Scientist: The target is a stress-response A/B barrel domain-containing protein from Coprobacillaceae: MKHIIMVKFKDDIDNIDEIIDEIEVLFNKSVSIQGVSKVEIHQNIIHLPKRYDLMIVINMEKNSLLYFDNSDIHHIWKEKYGKYLSSKVIFDY

The starting antibody Fv, numbered sequentially along each chain, is: VH: QVQLQESGPGLVKPSETLSLTCSVSGASIKIEGWIWIRQPAGKGLEWIGRFQYLLRNKYNPSLRSRVTMSVDTSKNQFSLKLTSVTAADTAVYYCARLGKTPNTPSYIDYWGQGTLVTVSS VL: DIQMTQSPATLSASVGDRVSITCRASQSIKKYLAWYQQKPGKAPKLLIYKASTLQSGVPSRFSGSGSGSEFTLTISSLQPDDFAIYYCQQYYSYPWTFGQGTKVEIK

This is the structural model for those sequences.
Amino acid sequence: MKHIIMVKFKDDIDNIDEIIDEIEVLFNKSVSIQGVSKVEIHQNIIHLPKRYDLMIVINMEKNSLLYFDNSDIHHIWKEKYGKYLSSKVIFDY
Amino acid sequence: QVQLQESGPGLVKPSETLSLTCSVSGASIKIEGWIWIRQPAGKGLEWIGRFQYLLRNKYNPSLRSRVTMSVDTSKNQFSLKLTSVTAADTAVYYCARLGKTPNTPSYIDYWGQGTLVTVSS
Amino acid sequence: DIQMTQSPATLSASVGDRVSITCRASQSIKKYLAWYQQKPGKAPKLLIYKASTLQSGVPSRFSGSGSGSEFTLTISSLQPDDFAIYYCQQYYSYPWTFGQGTKVEIK
Repeated sequence: MKHIIMVKFKDDIDNIDEIIDEIEVLFNKSVSIQGVSKVEIHQNIIHLPKRYDLMIVINMEKNSLLYFDNSDIHHIWKEKYGKYLSSKVIFDY
Repeated sequence: QVQLQESGPGLVKPSETLSLTCSVSGASIKIEGWIWIRQPAGKGLEWIGRFQYLLRNKYNPSLRSRVTMSVDTSKNQFSLKLTSVTAADTAVYYCARLGKTPNTPSYIDYWGQGTLVTVSS
Repeated sequence: DIQMTQSPATLSASVGDRVSITCRASQSIKKYLAWYQQKPGKAPKLLIYKASTLQSGVPSRFSGSGSGSEFTLTISSLQPDDFAIYYCQQYYSYPWTFGQGTKVEIK
């Protein structure tokens, strides 16, 4: 399956490029989780109000979503980076 | 309440490796940023490096070739190693916590009490 | 590296005086400056971050101002507990650097 996280950042983040780099480093560690095979991180090339800023794609076995949800990676994502987000949506296929 | 406690040998011989551990209680080492700072006697403060769990470590370029940092998450501890020490490395060594803030870059909000390390024959 | 220069190096004052310490950065650090207080034999303690934000539990007689490359720490009415060494520190860019310190002592 592909677990897709799309986010939009709040306005007025002085060091947004550093935050994006940290998010990429964090999510790329997801391959250490059982059943996770690949992580892709894409920044939106079109900057309009209705568009999200960053898309994270995690390729995993369906049963690995629980392992991801309980991981240190997911916990750090929520606790440390959740405050930078104005919006987040999830899509699984 | 967060508490930080530095520990390690107070005396290190020249050319050997200085090793320090910071024990953290009242907070998880996995969430915040953590740093080492040193202060030679009667002198100013020097930032050594920053540790963040599952993120890149950052090091002062003046020390980069001699410094490493590591973590033991089961003990809630992070550690500093400084190799090939000389008398110039004699200082009080502090571990510290970076502030919980949406503003980045982060600032230092809490300091350990410090430990003196003397480099002497 | 961003150099931080404090002035004065030593400041002699009486209880009740208004005192100011200046910190200058070698290039703009926007507002990413912190002030610390250090008493003999003790670790530094955070007073102010983001140039002007007072840390919780710090007395309101402490205030910070400035942005860019010049910053000021002010103590509006000096108390006996305020005799210490004060450091500024930039956290705008790597490596993080400190000022040389300002000693505030009893006149």

All structures and binding effects here are computed predictions, not measurements.

The first round combines VH Y53K, L54I and T101N. Y53 hydrogen-bonds to target D72 and rests on I76, L54 contacts L26, K29, D72 and I76, and T101 makes a backbone hydrogen bond with K83. Is this a gain or a loss for binding, in your view?

Colleague: Seemingly a large loss, and the model cannot place the variant reliably. Removing the ring and reshaping the leucine may spoil the fit against the target's helices, but no swap can be singled out.

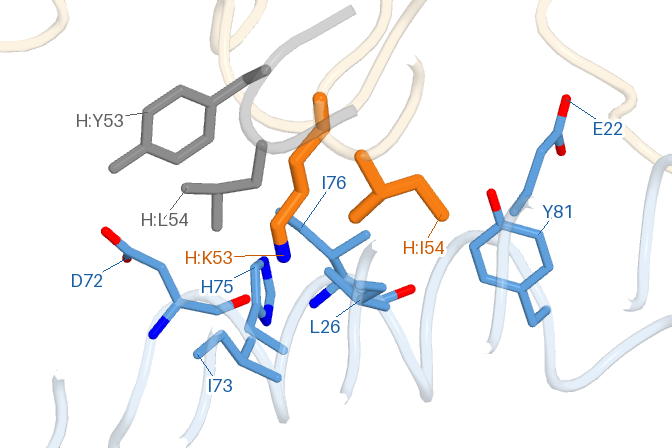
VH L54I and Y53K overlaid on the earlier pose near L26, D72 and I76, with old side chains gray, new ones orange and target residues blue. Throughout, dashed lines are the polar contacts of just the one model drawn; the text goes by what most predictions agree on, which may be fewer bonds.

Scientist: VH N103 only grazes target Y84, and P105 grazes N15. Would N103R with P105R tighten or loosen the grip?

Colleague: Tighten it, by prediction, so both enter the best design so far. R103 hydrogen-bonds to the backbone of target D11 and D14, despite lying against positive K10, and R105 rests on N15. VH T104 also gains a hydrogen bond to D14. Long, positive side chains plausibly suit this acidic loop.

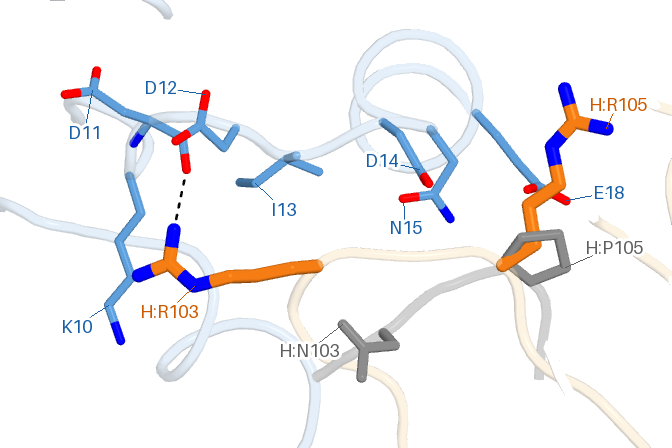
VH N103R and P105R beside target K10, D11, D14 and N15.

Scientist: VH K100, in CDR-H3, sits near the like charge of target K83. How does K100R look?

Colleague: Unremarkable: predicted binding is about unchanged, and lysine stays. Arginine hydrogen-bonds to the backbone of target E79, but the lingering repulsion from K83 may offset that.

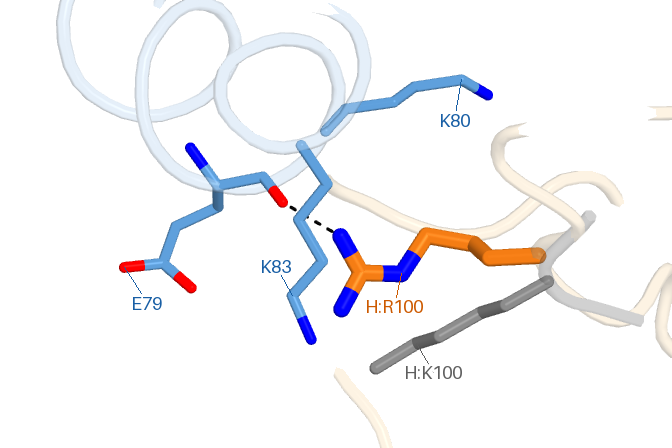
VH K100R near target E79, K80 and K83.

Scientist: Next come VH E32D, G33D and R56Y. E32 and G33 have no lasting contact, while R56 forms a salt bridge with target D21 and touches V25. Describe the change in predicted affinity.

Colleague: Predicted affinity rises, and all three are kept. D33 forms a salt bridge with target K80, which D32 only brushes. Y56 hydrogen-bonds to D21 and lies against it and V25, while VH Q52 switches its hydrogen bond from K80 to E22. Giving K80 an acidic partner may help, though the credit is shared.

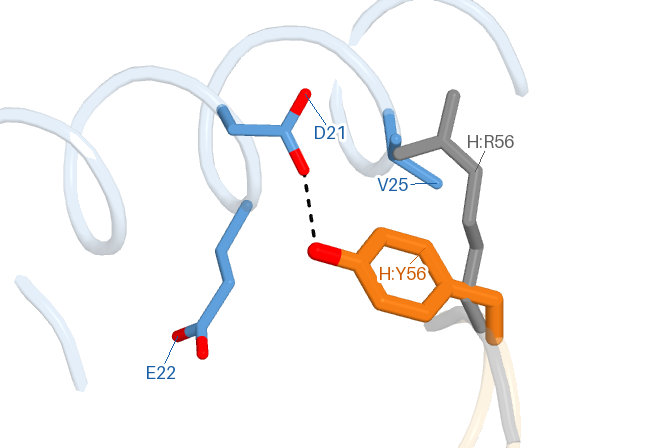
VH R56Y beside target D21, E22 and V25.

Scientist: VH D33 now pairs with target K80, L55 lies against E22, V25 and L26, and T104 hydrogen-bonds to D14. Should D33R with L55F and T104V be considered a gain-of-binding variant?

Colleague: No, it is predicted to lose heavily, with no dependable docking. Arginine would confront K80 with a like charge, valine lacks threonine's hydroxyl, and phenylalanine adds bulk. Any of these could contribute.

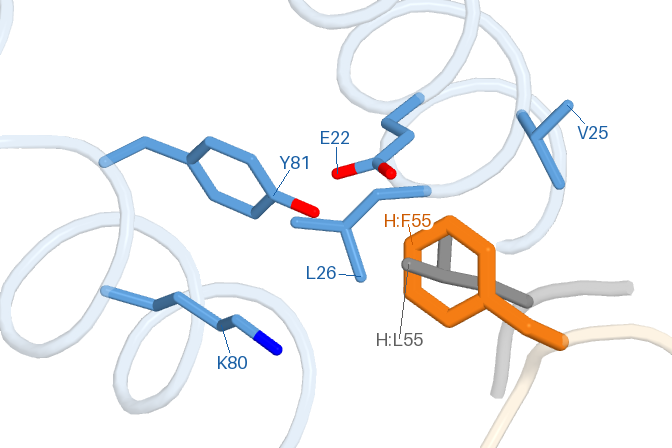
VH L55F near target E22, V25 and L26.

Scientist: Take VH L55F, at that same helix patch, with VH R105K and VL Y94Q. R105 rests on target N15, and Y94 skims E18. Does this improve or worsen binding?

Colleague: It worsens predicted binding greatly. F55 and K105 keep the same partners and Q94 loses touch, but the pose shifts, breaking the VH R50 salt bridge to target E18 and the Q52 bond to E22. The larger ring may force that shift, though it is never tested alone.

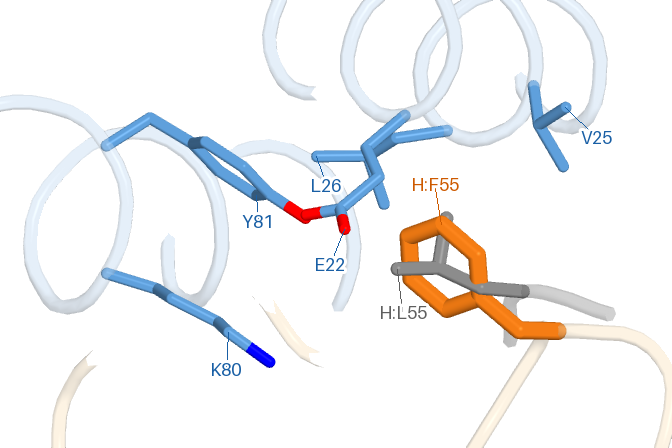
VH L55F against target E22, V25 and L26.

Scientist: VH K30, in CDR-H1, forms a salt bridge with target D72, and Q52, in CDR-H2, hydrogen-bonds to E22. Is K30W with Q52K a gain or a loss?

Colleague: A large predicted loss. K52 makes a salt bridge with E22, but W30 leaves D72 for H75, and VH I31 slips off I76. The new charge pair apparently cannot make up for what is surrendered.

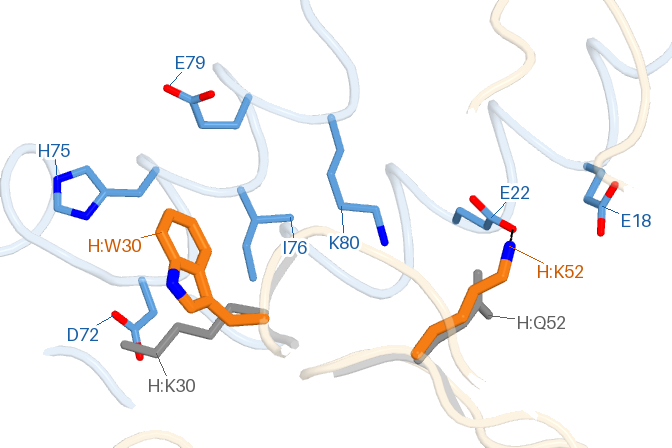
VH K30W and Q52K near target E22, D72, H75 and I76.

Scientist: Would VH T104K alone, replacing the threonine bonded to target D14, tighten or loosen the grip?

Colleague: The prediction is that it loosens it. K104 forms a salt bridge with target E18, but VH R50 loses its own bridge there, and Q52 lets go of E22. The long lysine seems to displace existing contacts.

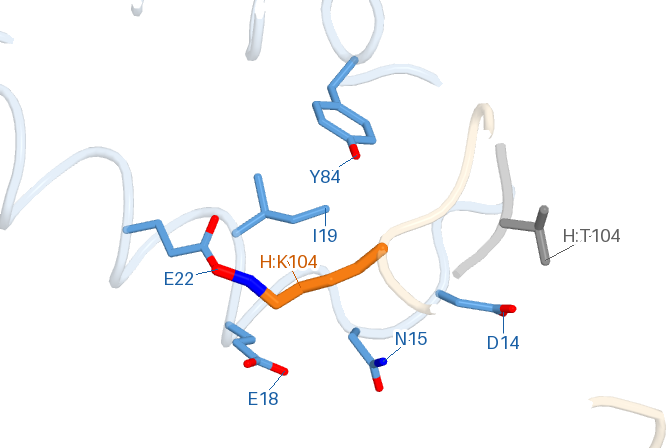
VH T104K near target D14 and E18, with the old binder overlaid on the new pose.

Scientist: In the best design so far, VH K100 only brushes target K83. How does K100R look on this background?

Colleague: Promising: predicted binding improves, and the swap is kept. R100 forms a salt bridge with target E22, lies against I19, and hydrogen-bonds to Y84 and, through backbone, to K83, although positive K80 is close. VH P102 also gains contact with Y84 and the D14 backbone. The swap was neutral before E32D, G33D and R56Y, so those may let arginine settle here, perhaps by tempering K80's charge.

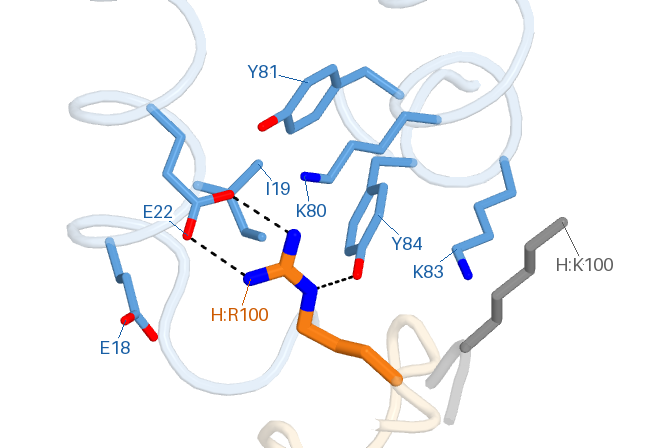
VH K100R among target I19, E22, K80, K83 and Y84.

Scientist: VH Q52 bonds to target E22, and T104 now only skims D14. What happens to predicted affinity with Q52H and T104S?

Colleague: It falls sharply. H52 turns to target I76 and S104 hydrogen-bonds to E18. The pose shifts, and VH Y53, L54 and L55 lose contact with I76, L26 and E22, respectively. That disturbed CDR-H2 packing probably outweighs the new contacts.

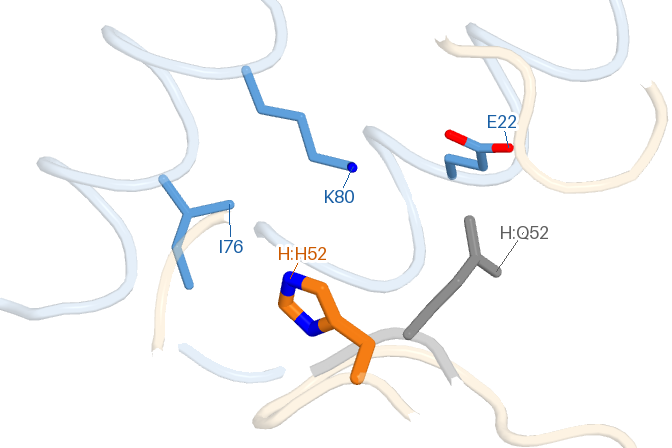
VH Q52H near target E22, I76 and K80.

Scientist: VH K30 still pairs with target D72. Does K30N count as a gain-of-binding variant?

Colleague: No, it loses binding in the model. The shorter, neutral asparagine gives up the salt bridge and merely grazes target I76. Since this swap stands alone, it is good evidence that the charge pair matters.

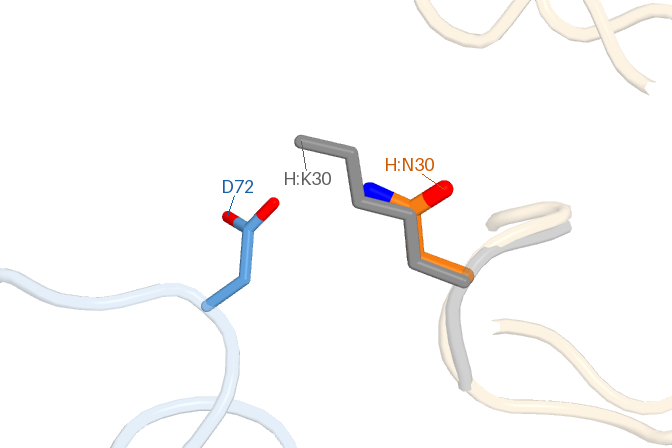
VH K30N beside target D72.

Scientist: Consider VH D33N, L55P and T101V. D33 pairs with target K80, L55 covers E22, V25 and L26, and T101 hardly reaches Y84. Does binding improve or worsen?

Colleague: It is expected to worsen. N33 holds K80 by only a hydrogen bond, P55 keeps its neighbours and adds a backbone bond with K29, and V101 stays marginal. VH R100 loses its contact with I19 and its bond with K83. That and the missing charge pair could explain the drop.

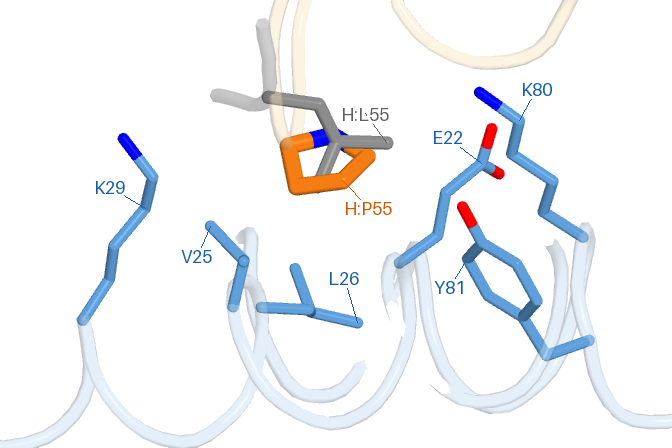
VH L55P near target E22, V25, L26 and K29.

Scientist: VH D33A and R100E replace the partner of target K80 and the arginine touching I19, E22, K83 and Y84. Gain or loss?

Colleague: Seemingly a heavy loss, going by the prediction. A33 makes no lasting contact, and E100 only brushes K83 and Y84. The salt bridges to K80 and E22 vanish, and E22 would likely repel a glutamate.

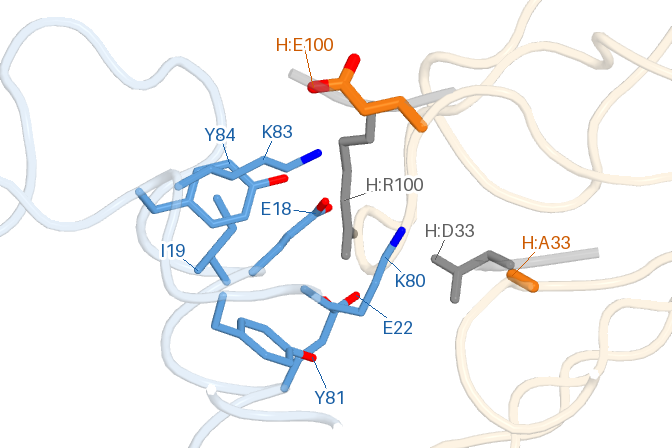
VH R100E and D33A near target I19, E22, K80 and Y84.

Scientist: VH L54 sits against target L26 and I76, VH T104 skims D14, and VL Y32, in CDR-L1, hydrogen-bonds to D14. Would VH L54E and T104F with VL Y32P tighten or loosen the grip?

Colleague: Loosen it greatly, the model suggests, and it finds no trustworthy arrangement. A charge in a greasy patch, a bulky ring at VH 104 and the loss of tyrosine's hydroxyl are all plausible causes.

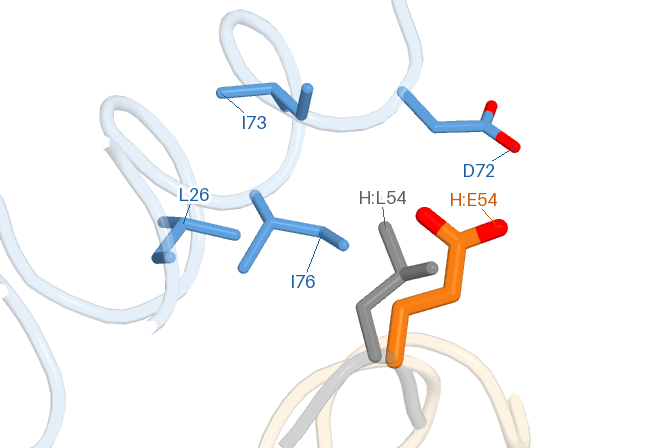
VH L54E overlaid on the earlier pose near target L26, D72 and I76.

Scientist: How do VH Q52N, L54Y and T101V look? Q52 bonds to target E22, L54 contacts L26 and I76, and T101 grazes Y84.

Colleague: Predicted binding is about level, so none is kept. Y54 spreads over target V25, L26, I76 and Y81 and hydrogen-bonds to K80 and Y81. However, N52 gives up E22, VH L55 loses its helix contacts, and V101 remains peripheral. The tyrosine appears to take over its neighbour's role, leaving no net gain.

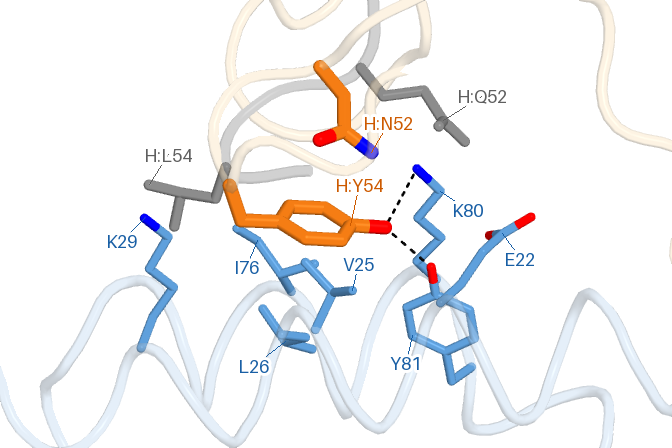
VH L54Y and Q52N among target V25, L26, I76, K80 and Y81.

Scientist: VH K30 and Y53 both hold target D72, and Y53 also leans on I76. Describe predicted affinity after K30G with Y53T.

Colleague: It falls steeply, and the placement becomes too uncertain to read contacts from. Glycine has no side chain and threonine is much shorter than tyrosine, so D72 probably loses both partners.

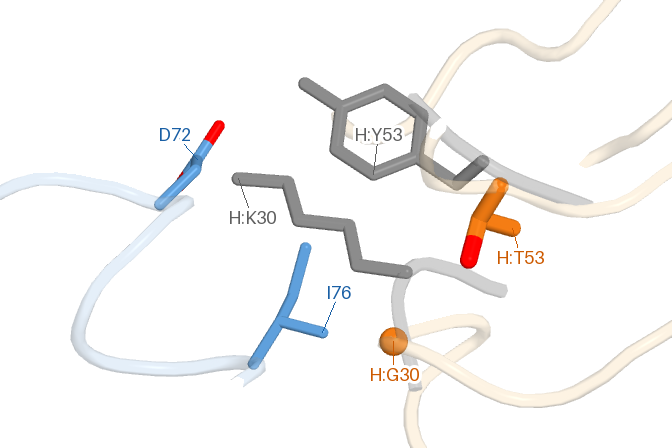
VH Y53T and K30G overlaid on the earlier pose near target D72 and I76.

Scientist: With VH R100 in place, T104 has just that faint contact with target D14. Is T104K a gain-of-binding variant here?

Colleague: No, the predicted loss is large. K104 lies against target N15 and I19, while R100 loses I19 and its salt bridge to E22. As before, lysine seems to unseat a useful neighbour.

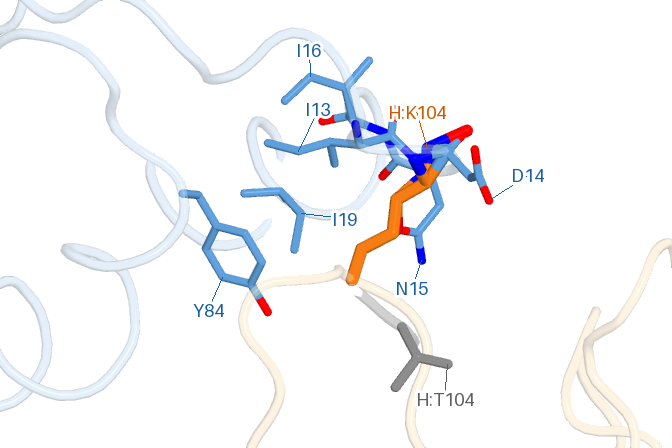
VH T104K near target N15 and I19, with the old binder overlaid on the new pose.

Scientist: VH K30Y and R100N replace the lysine paired with target D72 and the arginine spanning I19, E22, K83 and Y84. Do they improve or worsen binding?

Colleague: They worsen it considerably in the prediction. Y30 rests on target H75 and I76, and N100 has no stable partner. Neutral side chains cannot supply the salt bridges to D72 and E22, which likely accounts for much of the loss.

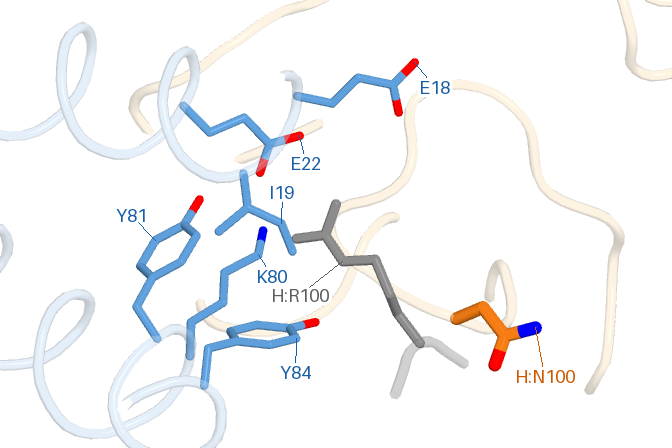
VH R100N near target I19, E22, K80 and Y84.

Scientist: Which design is best overall?

Colleague: The one carrying VH E32D, G33D, R56Y, K100R, N103R and P105R, with VL unchanged. It is predicted to bind far better than the start, with a confidently modelled interface: VH: QVQLQESGPGLVKPSETLSLTCSVSGASIKIDDWIWIRQPAGKGLEWIGRFQYLLYNKYNPSLRSRVTMSVDTSKNQFSLKLTSVTAADTAVYYCARLGRTPRTRSYIDYWGQGTLVTVSS VL: DIQMTQSPATLSASVGDRVSITCRASQSIKKYLAWYQQKPGKAPKLLIYKASTLQSGVPSRFSGSGSGSEFTLTISSLQPDDFAIYYCQQYYSYPWTFGQGTKVEIK

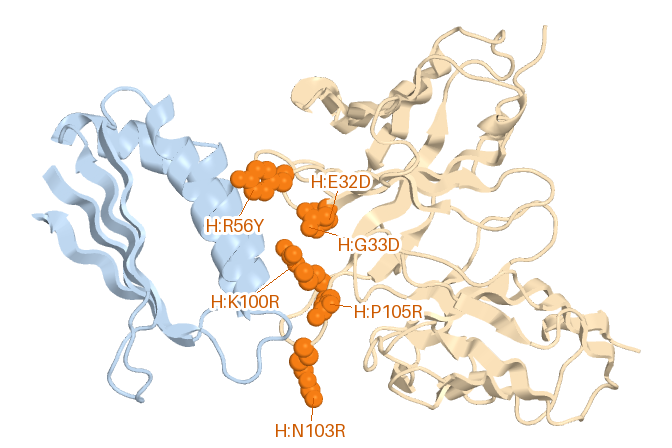
The final complex, with the target pale blue, the binder pale orange and side chains that differ from the start as orange spheres.

Scientist: What does this target want from a binder?

Colleague: The predictions favor matched charges around a hydrophobic patch. Lysine at VH 30 pairs with target D72, and arginine at VH 100 reaches E22 and Y84, given suitable surroundings. Those have support from single swaps. Aspartate at VH 33 pairs with K80, while VH R50 meets E18 and Q52 bonds to E22. The target's D14 loop suits positive or hydrogen-bonding partners, here VH R105 and VL Y32 and K50.

The helical patch of V25, L26 and I76 favors nonpolar or aromatic side chains, supplied by VH I31, Y53, L54, L55 and Y56. Tyrosine at VH 54 looks tolerable, at least with its accompanying swaps.

The predictions argue against removing those salt bridges or putting lysine at VH 104. Less certainly, since these came with other swaps, they disfavor replacing VH Y53, a charge at VH 54, and phenylalanine or proline at VH 55. Above all, they discourage new contacts that displace those already holding the interface.